User: What surface does this 91-residue minibinder cover on its target, a bacterial zinc finger CHC2-type domain-containing protein?

Target: MDQLSVYDLRKKYSDVSWKALLQVMEIPIAKERSTGTLYILSPFSGEKTASCQLVEKNGRFHDYSTGELGNKVQFVLWIQNHAKDITAESLETTEKVFKEAQNLTL

Starting binder: MRRRLIEFFYKYVEPAENLDEARFVVEALKEFFGDPRVESAFDRLVEEYEVDLENLEDFLDLLLNLLFSVAFPSGDEEAFNRFVERVRRRR

Reply: It covers several strands and their adjoining loops, where basic side chains flank the target's Y39 and Y64. The binder's E14 pairs with target K31 and R33, its D61 with R33, its D58 with K57, and its E48 with R60. Binder I6, L64 and F68 gather around target Y64, while binder Y10 and Y49 cover neighbouring patches. All structures and binding effects here come from computation rather than measurement.

Each round makes replacements in the binder and is compared with the reference, the best design so far.

User: What does R2V/E57V do in the first round?

Reply: It brings a large predicted loss. In the reference, binder E57 on helix 4 lies against target R33 and hydrogen-bonds to S34, while binder R2 on helix 1 only grazes target residues Y64 to G67. Valine cannot make side-chain hydrogen bonds, which may matter, but the variant has no reliable bound arrangement and the two effects cannot be separated.

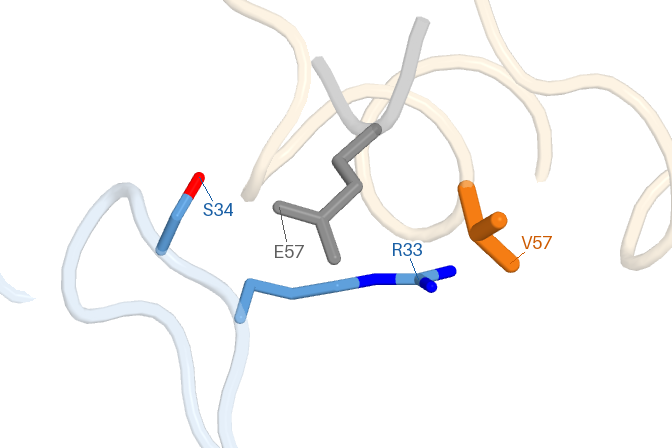
E57V beside target R33 and S34, with the variant overlaid on the reference pose, the old side chain gray, the new one orange and target residues blue. The close-ups each come from a single predicted structure, whose polar contacts are dashed; a bond that most other predictions lack is treated as absent in the text.

User: How about D61Q/L64I, both on helix 4?

Reply: Predicted binding is much weaker, with no dependable placement on the target. Binder D61 normally forms a salt bridge with target R33 and a hydrogen bond with Y39, and binder L64 rests on target Y39 and Y64. Glutamine removes the charge and isoleucine moves the branch toward the backbone, so either could disturb this central patch.

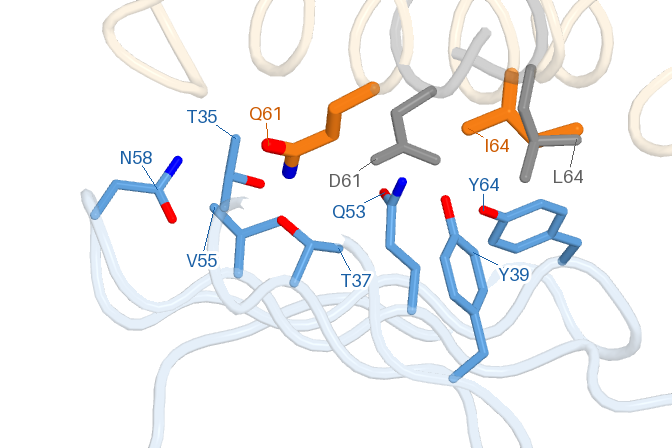
D61Q/L64I with target T35, T37, Y39, Q53, V55, N58 and Y64.

User: And R2M/F68L?

Reply: This is a far poorer predicted binder, and its position is uncertain. Binder F68 on helix 4 sits against target Y64 in the reference, and leucine lacks its flat aromatic face. That is a plausible cause, although methionine also removes the charge from the lightly engaged binder R2.

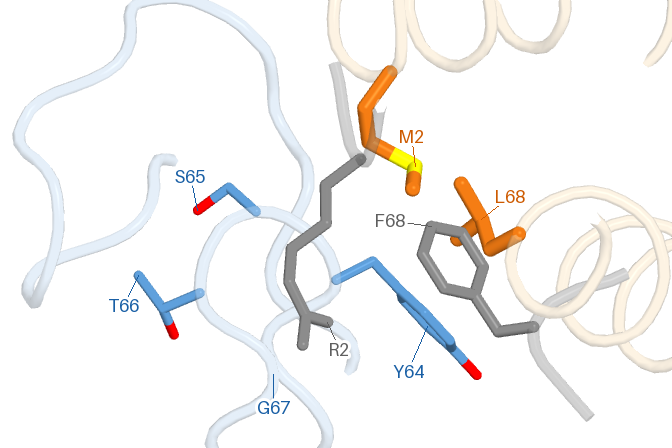
R2M/F68L near target Y64, S65, T66 and G67.

User: What happens with E14D alone?

Reply: It is expected to reduce affinity sharply. From a binder loop, E14 bridges to both K31 and R33 of the target, whereas the variant finds no convincing fit. Aspartate keeps the charge but is one methylene shorter, which suggests that reach matters here.

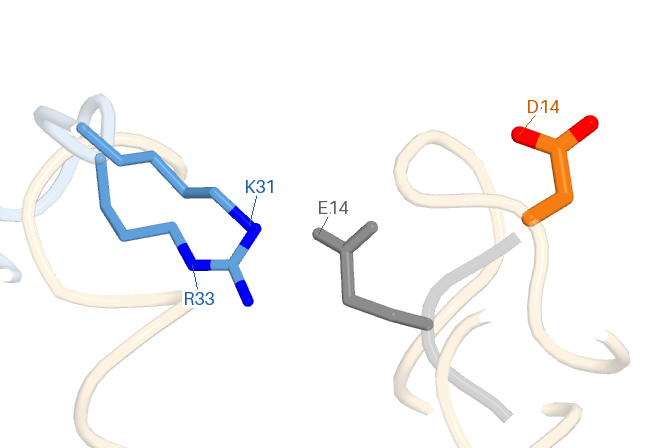
E14D superimposed on the reference pose, with target K31 and R33.

User: What if the replacements are E14D/E50G?

Reply: The predicted loss is again large, and no binding mode is clear. Binder E50, also in a loop, hydrogen-bonds to target K57 through its own backbone. Glycine could keep that bond in principle, though it adds flexibility. The previous round suggests that shortening binder E14 is enough to account for the result.

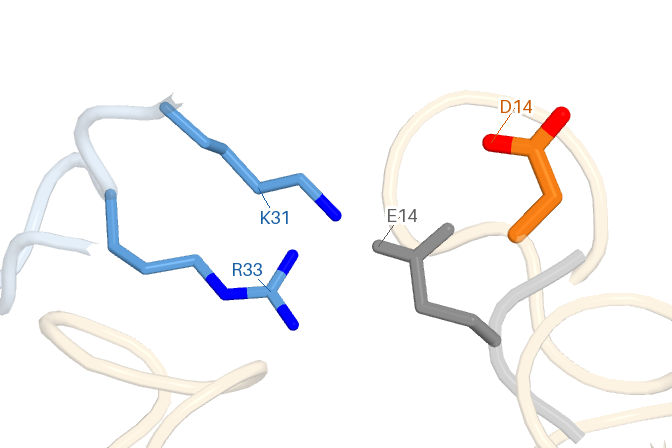
E14D from this variant, laid onto the reference pose beside target K31 and R33.

User: How does L60H/D61S fare?

Reply: Predicted binding is far weaker, and the complex cannot be modelled with confidence. On helix 4, binder L60 only brushes target R33, while binder D61 engages both R33 and Y39. Serine is short and neutral, so it cannot supply the salt bridge, but the more polar histidine next door may also contribute.

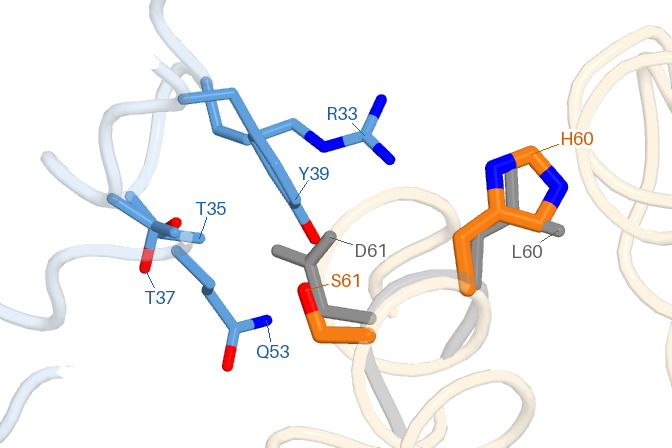
L60H/D61S overlaid on the reference pose, with target R33, T35, T37, Y39 and Q53.

User: What comes of N18S/E50D?

Reply: It gives a better predicted binder, which becomes the reference. Both are binder loop positions. Residue 18 has no lasting target contact before or after, and D50 retains the backbone hydrogen bond to target K57, an interaction that needs no particular side-chain length. Elsewhere, binder N65 gains packing against target Y64. A subtle loop adjustment is possible, but neither replacement can be credited alone.

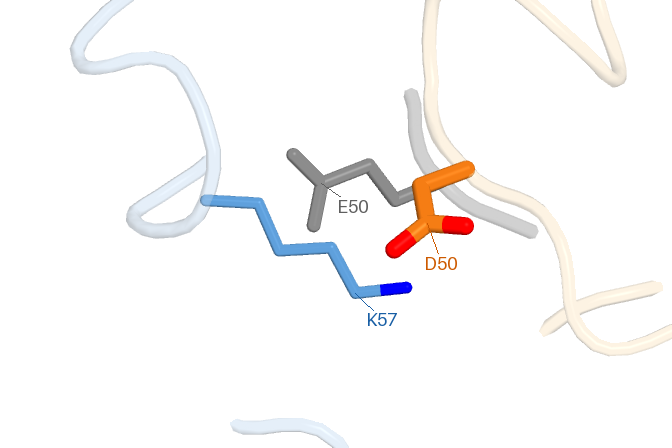
E50D next to target K57.

User: With those in place, what about R3Q/F68L?

Reply: The pair is expected to reduce affinity greatly, leaving no trustworthy docked structure. Binder R3 on helix 1 has a salt bridge to target E47 that glutamine cannot form, and binder F68 again gives up the ring that meets target Y64. Both variants containing F68L fare badly, which casts suspicion on it without isolating it.

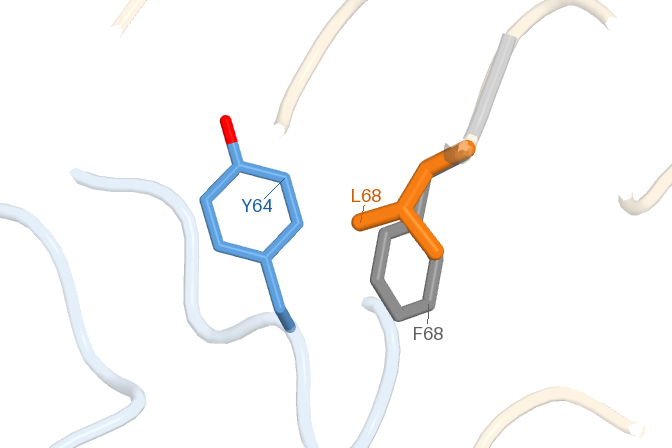
F68L beside target Y64.

User: What does I6M do on helix 1?

Reply: It yields a predicted gain and is carried forward. Binder I6 touches target T49, S51, Y64 and S65, whereas M6 steadily contacts only S51. Binder E14 gains packing against target R33, and binder Y49 loses it with target V55. Flexible, unbranched methionine may sit more comfortably in the helix, but the contacts alone do not explain the gain.

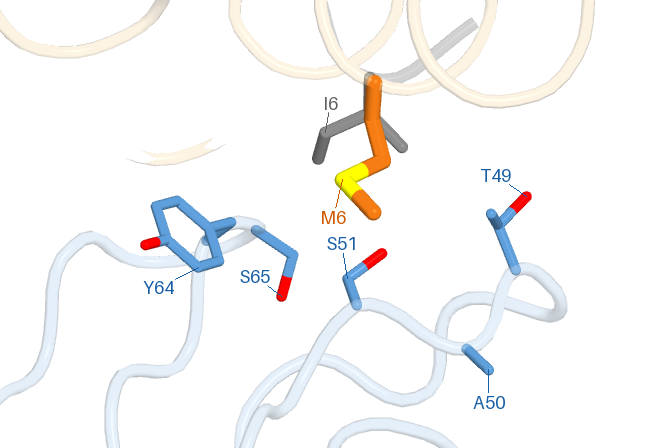
I6M among target T49, A50, S51, Y64 and S65.

User: And M6I/F9Y?

Reply: Predicted binding is much weaker. Isoleucine recovers its earlier contacts with target T49, S51, Y64 and S65. Also on helix 1, binder F9 scarcely reaches target R33, while Y9 hydrogen-bonds to it. Undoing the favorable I6M probably accounts for part of the loss, and the added contacts do not compensate.

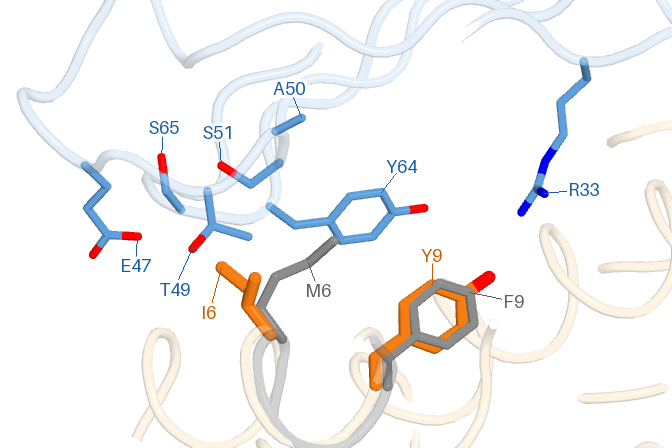
M6I/F9Y with target R33, E47, T49, A50, S51, Y64 and S65.

User: What is the outcome for S69A?

Reply: It is a poorer predicted binder. Neither serine nor alanine at this helix 4 position keeps contact with the target. Binder M6 picks up target Y64 and binder Y49 regains target V55, so the contacts offer no explanation for the loss.

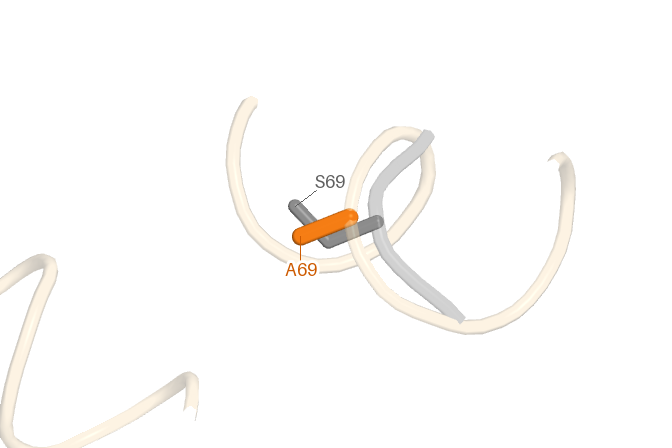
S69A, with no target residue near enough to draw.

User: What does F9Y do by itself?

Reply: The result is a predicted loss. The added hydroxyl again turns a marginal contact with target R33 into a hydrogen bond, and binder M6 and Y49 gain packing against target Y64 and V55, respectively. Target R33 already pairs with binder E14 and D61, so another polar partner may not repay the cost of shedding water.

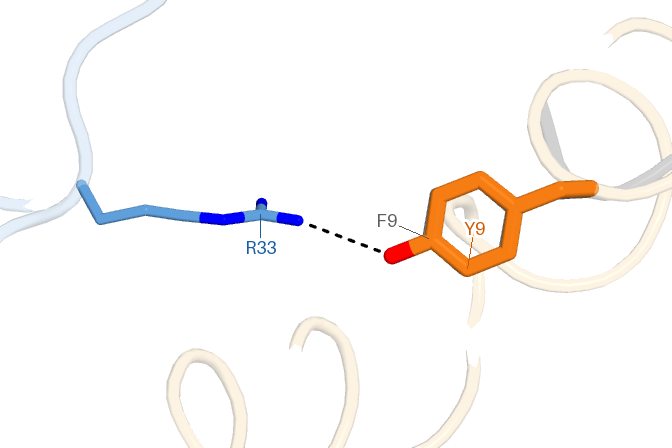
F9Y beside target R33.

User: How about M6F/L64P?

Reply: This is a much poorer predicted binder, with no well-defined pose. Phenylalanine puts a rigid ring where binder M6 meets target S51. Proline removes the leucine lying on target Y39 and Y64 and, lacking a backbone NH, probably distorts helix 4. Either replacement could be responsible.

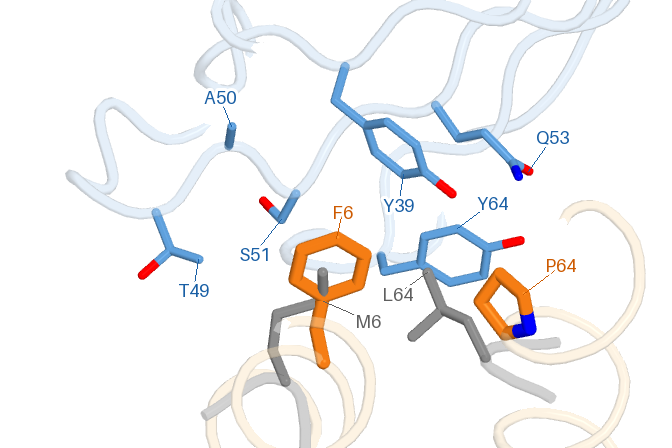
M6F/L64P with target Y39, T49, A50, S51, Q53 and Y64.

User: What follows from N65W?

Reply: Affinity is expected to fall steeply. In this reference, binder N65 on helix 4 makes only glancing contact with target H62 and Y64. Tryptophan hydrogen-bonds to target Q53 and Y64 and presses against Q53, but packing is lost between binder E14 and target R33, and between binder D61 and target Y39. The bulky ring may make its own contacts by displacing others.

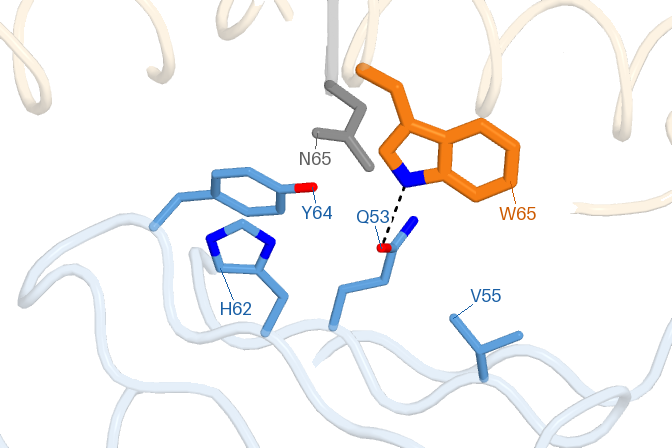
N65W among target Q53, V55, H62 and Y64.

User: And V26Y/P73A?

Reply: Predicted binding is stronger, making this the new reference. Neither binder position, 26 on helix 2 or 73 on helix 4, has a persistent target contact before or after. Binder Y49 regains target V55, while binder D61 loses packing against target R33 but keeps the salt bridge. The benefit is presumably indirect: tyrosine could improve internal packing, or alanine could steady the helix.

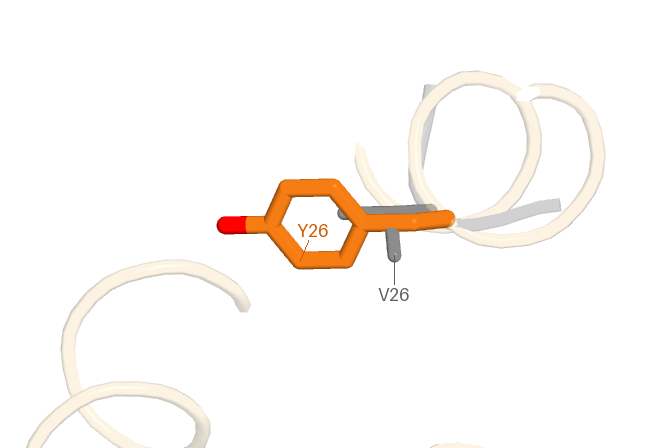
V26Y, with no target residue within drawing distance.

User: What does F68I do?

Reply: It causes a large predicted loss. Isoleucine still touches target Y64, but binder Y10 loses packing against target K31, and binder D61 shifts its packing from target Y39 to R33. This single replacement suggests that the ring's shape helps seat the binder in a way that hydrophobicity alone does not.

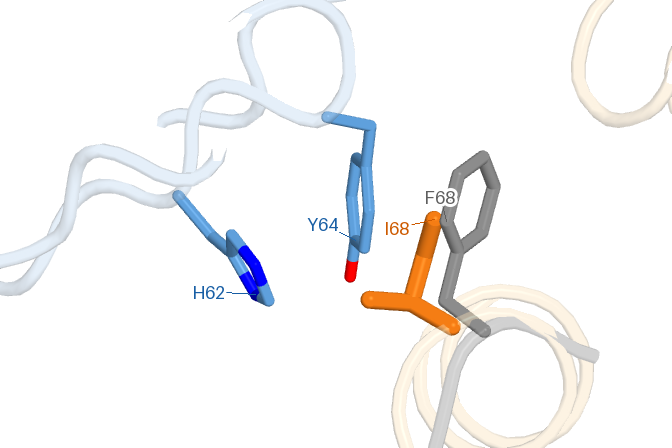
F68I near target H62 and Y64.

User: How does Y49F fare?

Reply: Predicted binding is far weaker. Binder Y49 on helix 3 nestles against target V55 and N58, whereas phenylalanine only skims target K57 and N58. Binder N65 also loses a hydrogen bond to target Y64. The hydroxyl seems to help position the ring, although it has no evident hydrogen-bond partner on the target.

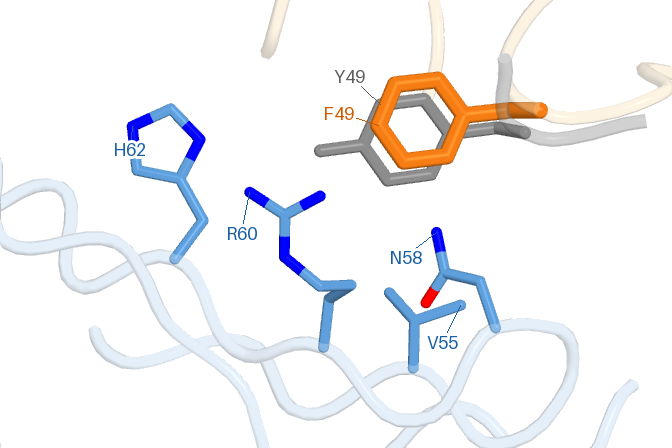
Y49F with target V55, N58, R60 and H62.

User: Which design is best overall?

Reply: The one carrying I6M/N18S/V26Y/E50D/P73A. It is a far better predicted binder than the start, with a confidently modelled interface.

Final binder: MRRRLMEFFYKYVEPAESLDEARFVYEALKEFFGDPRVESAFDRLVEEYDVDLENLEDFLDLLLNLLFSVAFASGDEEAFNRFVERVRRRR

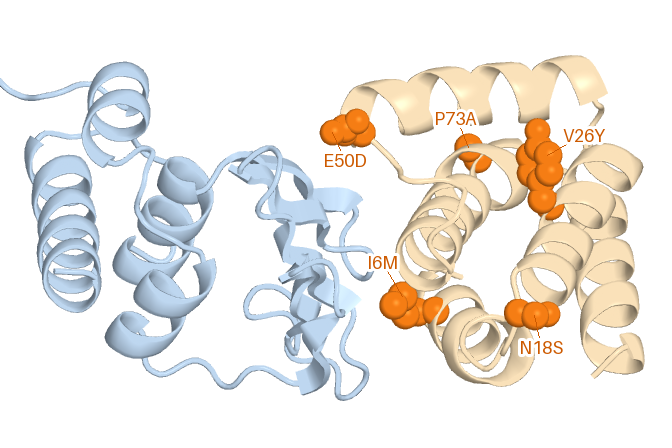
The whole final complex, with the target pale blue, the binder pale orange and side chains that differ from the start as orange spheres.

User: What does this target want from a binder?

Reply: The predictions favor acidic side chains facing its basic residues. The clearest case is binder E14, where glutamate's length appears necessary to reach target K31 and R33. Binder D61 links target R33 and Y39, and binder E57 hydrogen-bonds to target S34, though both are replaced only alongside other residues. Binder E48 and D58 supply further salt bridges whose importance is untested.

For packing, they favor phenylalanine at binder position 68 against target Y64, tyrosine at binder 49 against target V55 and N58, and methionine over isoleucine at binder 6, near target T49 and S51. Binder L64 covers target Y39 and Y64, and binder Y10 rests on target K31, T49 and A50. The pairs N18S/E50D and V26Y/P73A are also favored, apparently through indirect effects.

They argue against shortening binder E14, trading the F68 ring for an aliphatic group, removing the hydroxyl from Y49 or S69, adding one to F9, or putting tryptophan in place of the compact N65. Neutralizing binder D61 or placing proline at 64 also looks risky. On this surface, extra contacts alone do not reliably make predicted binding stronger.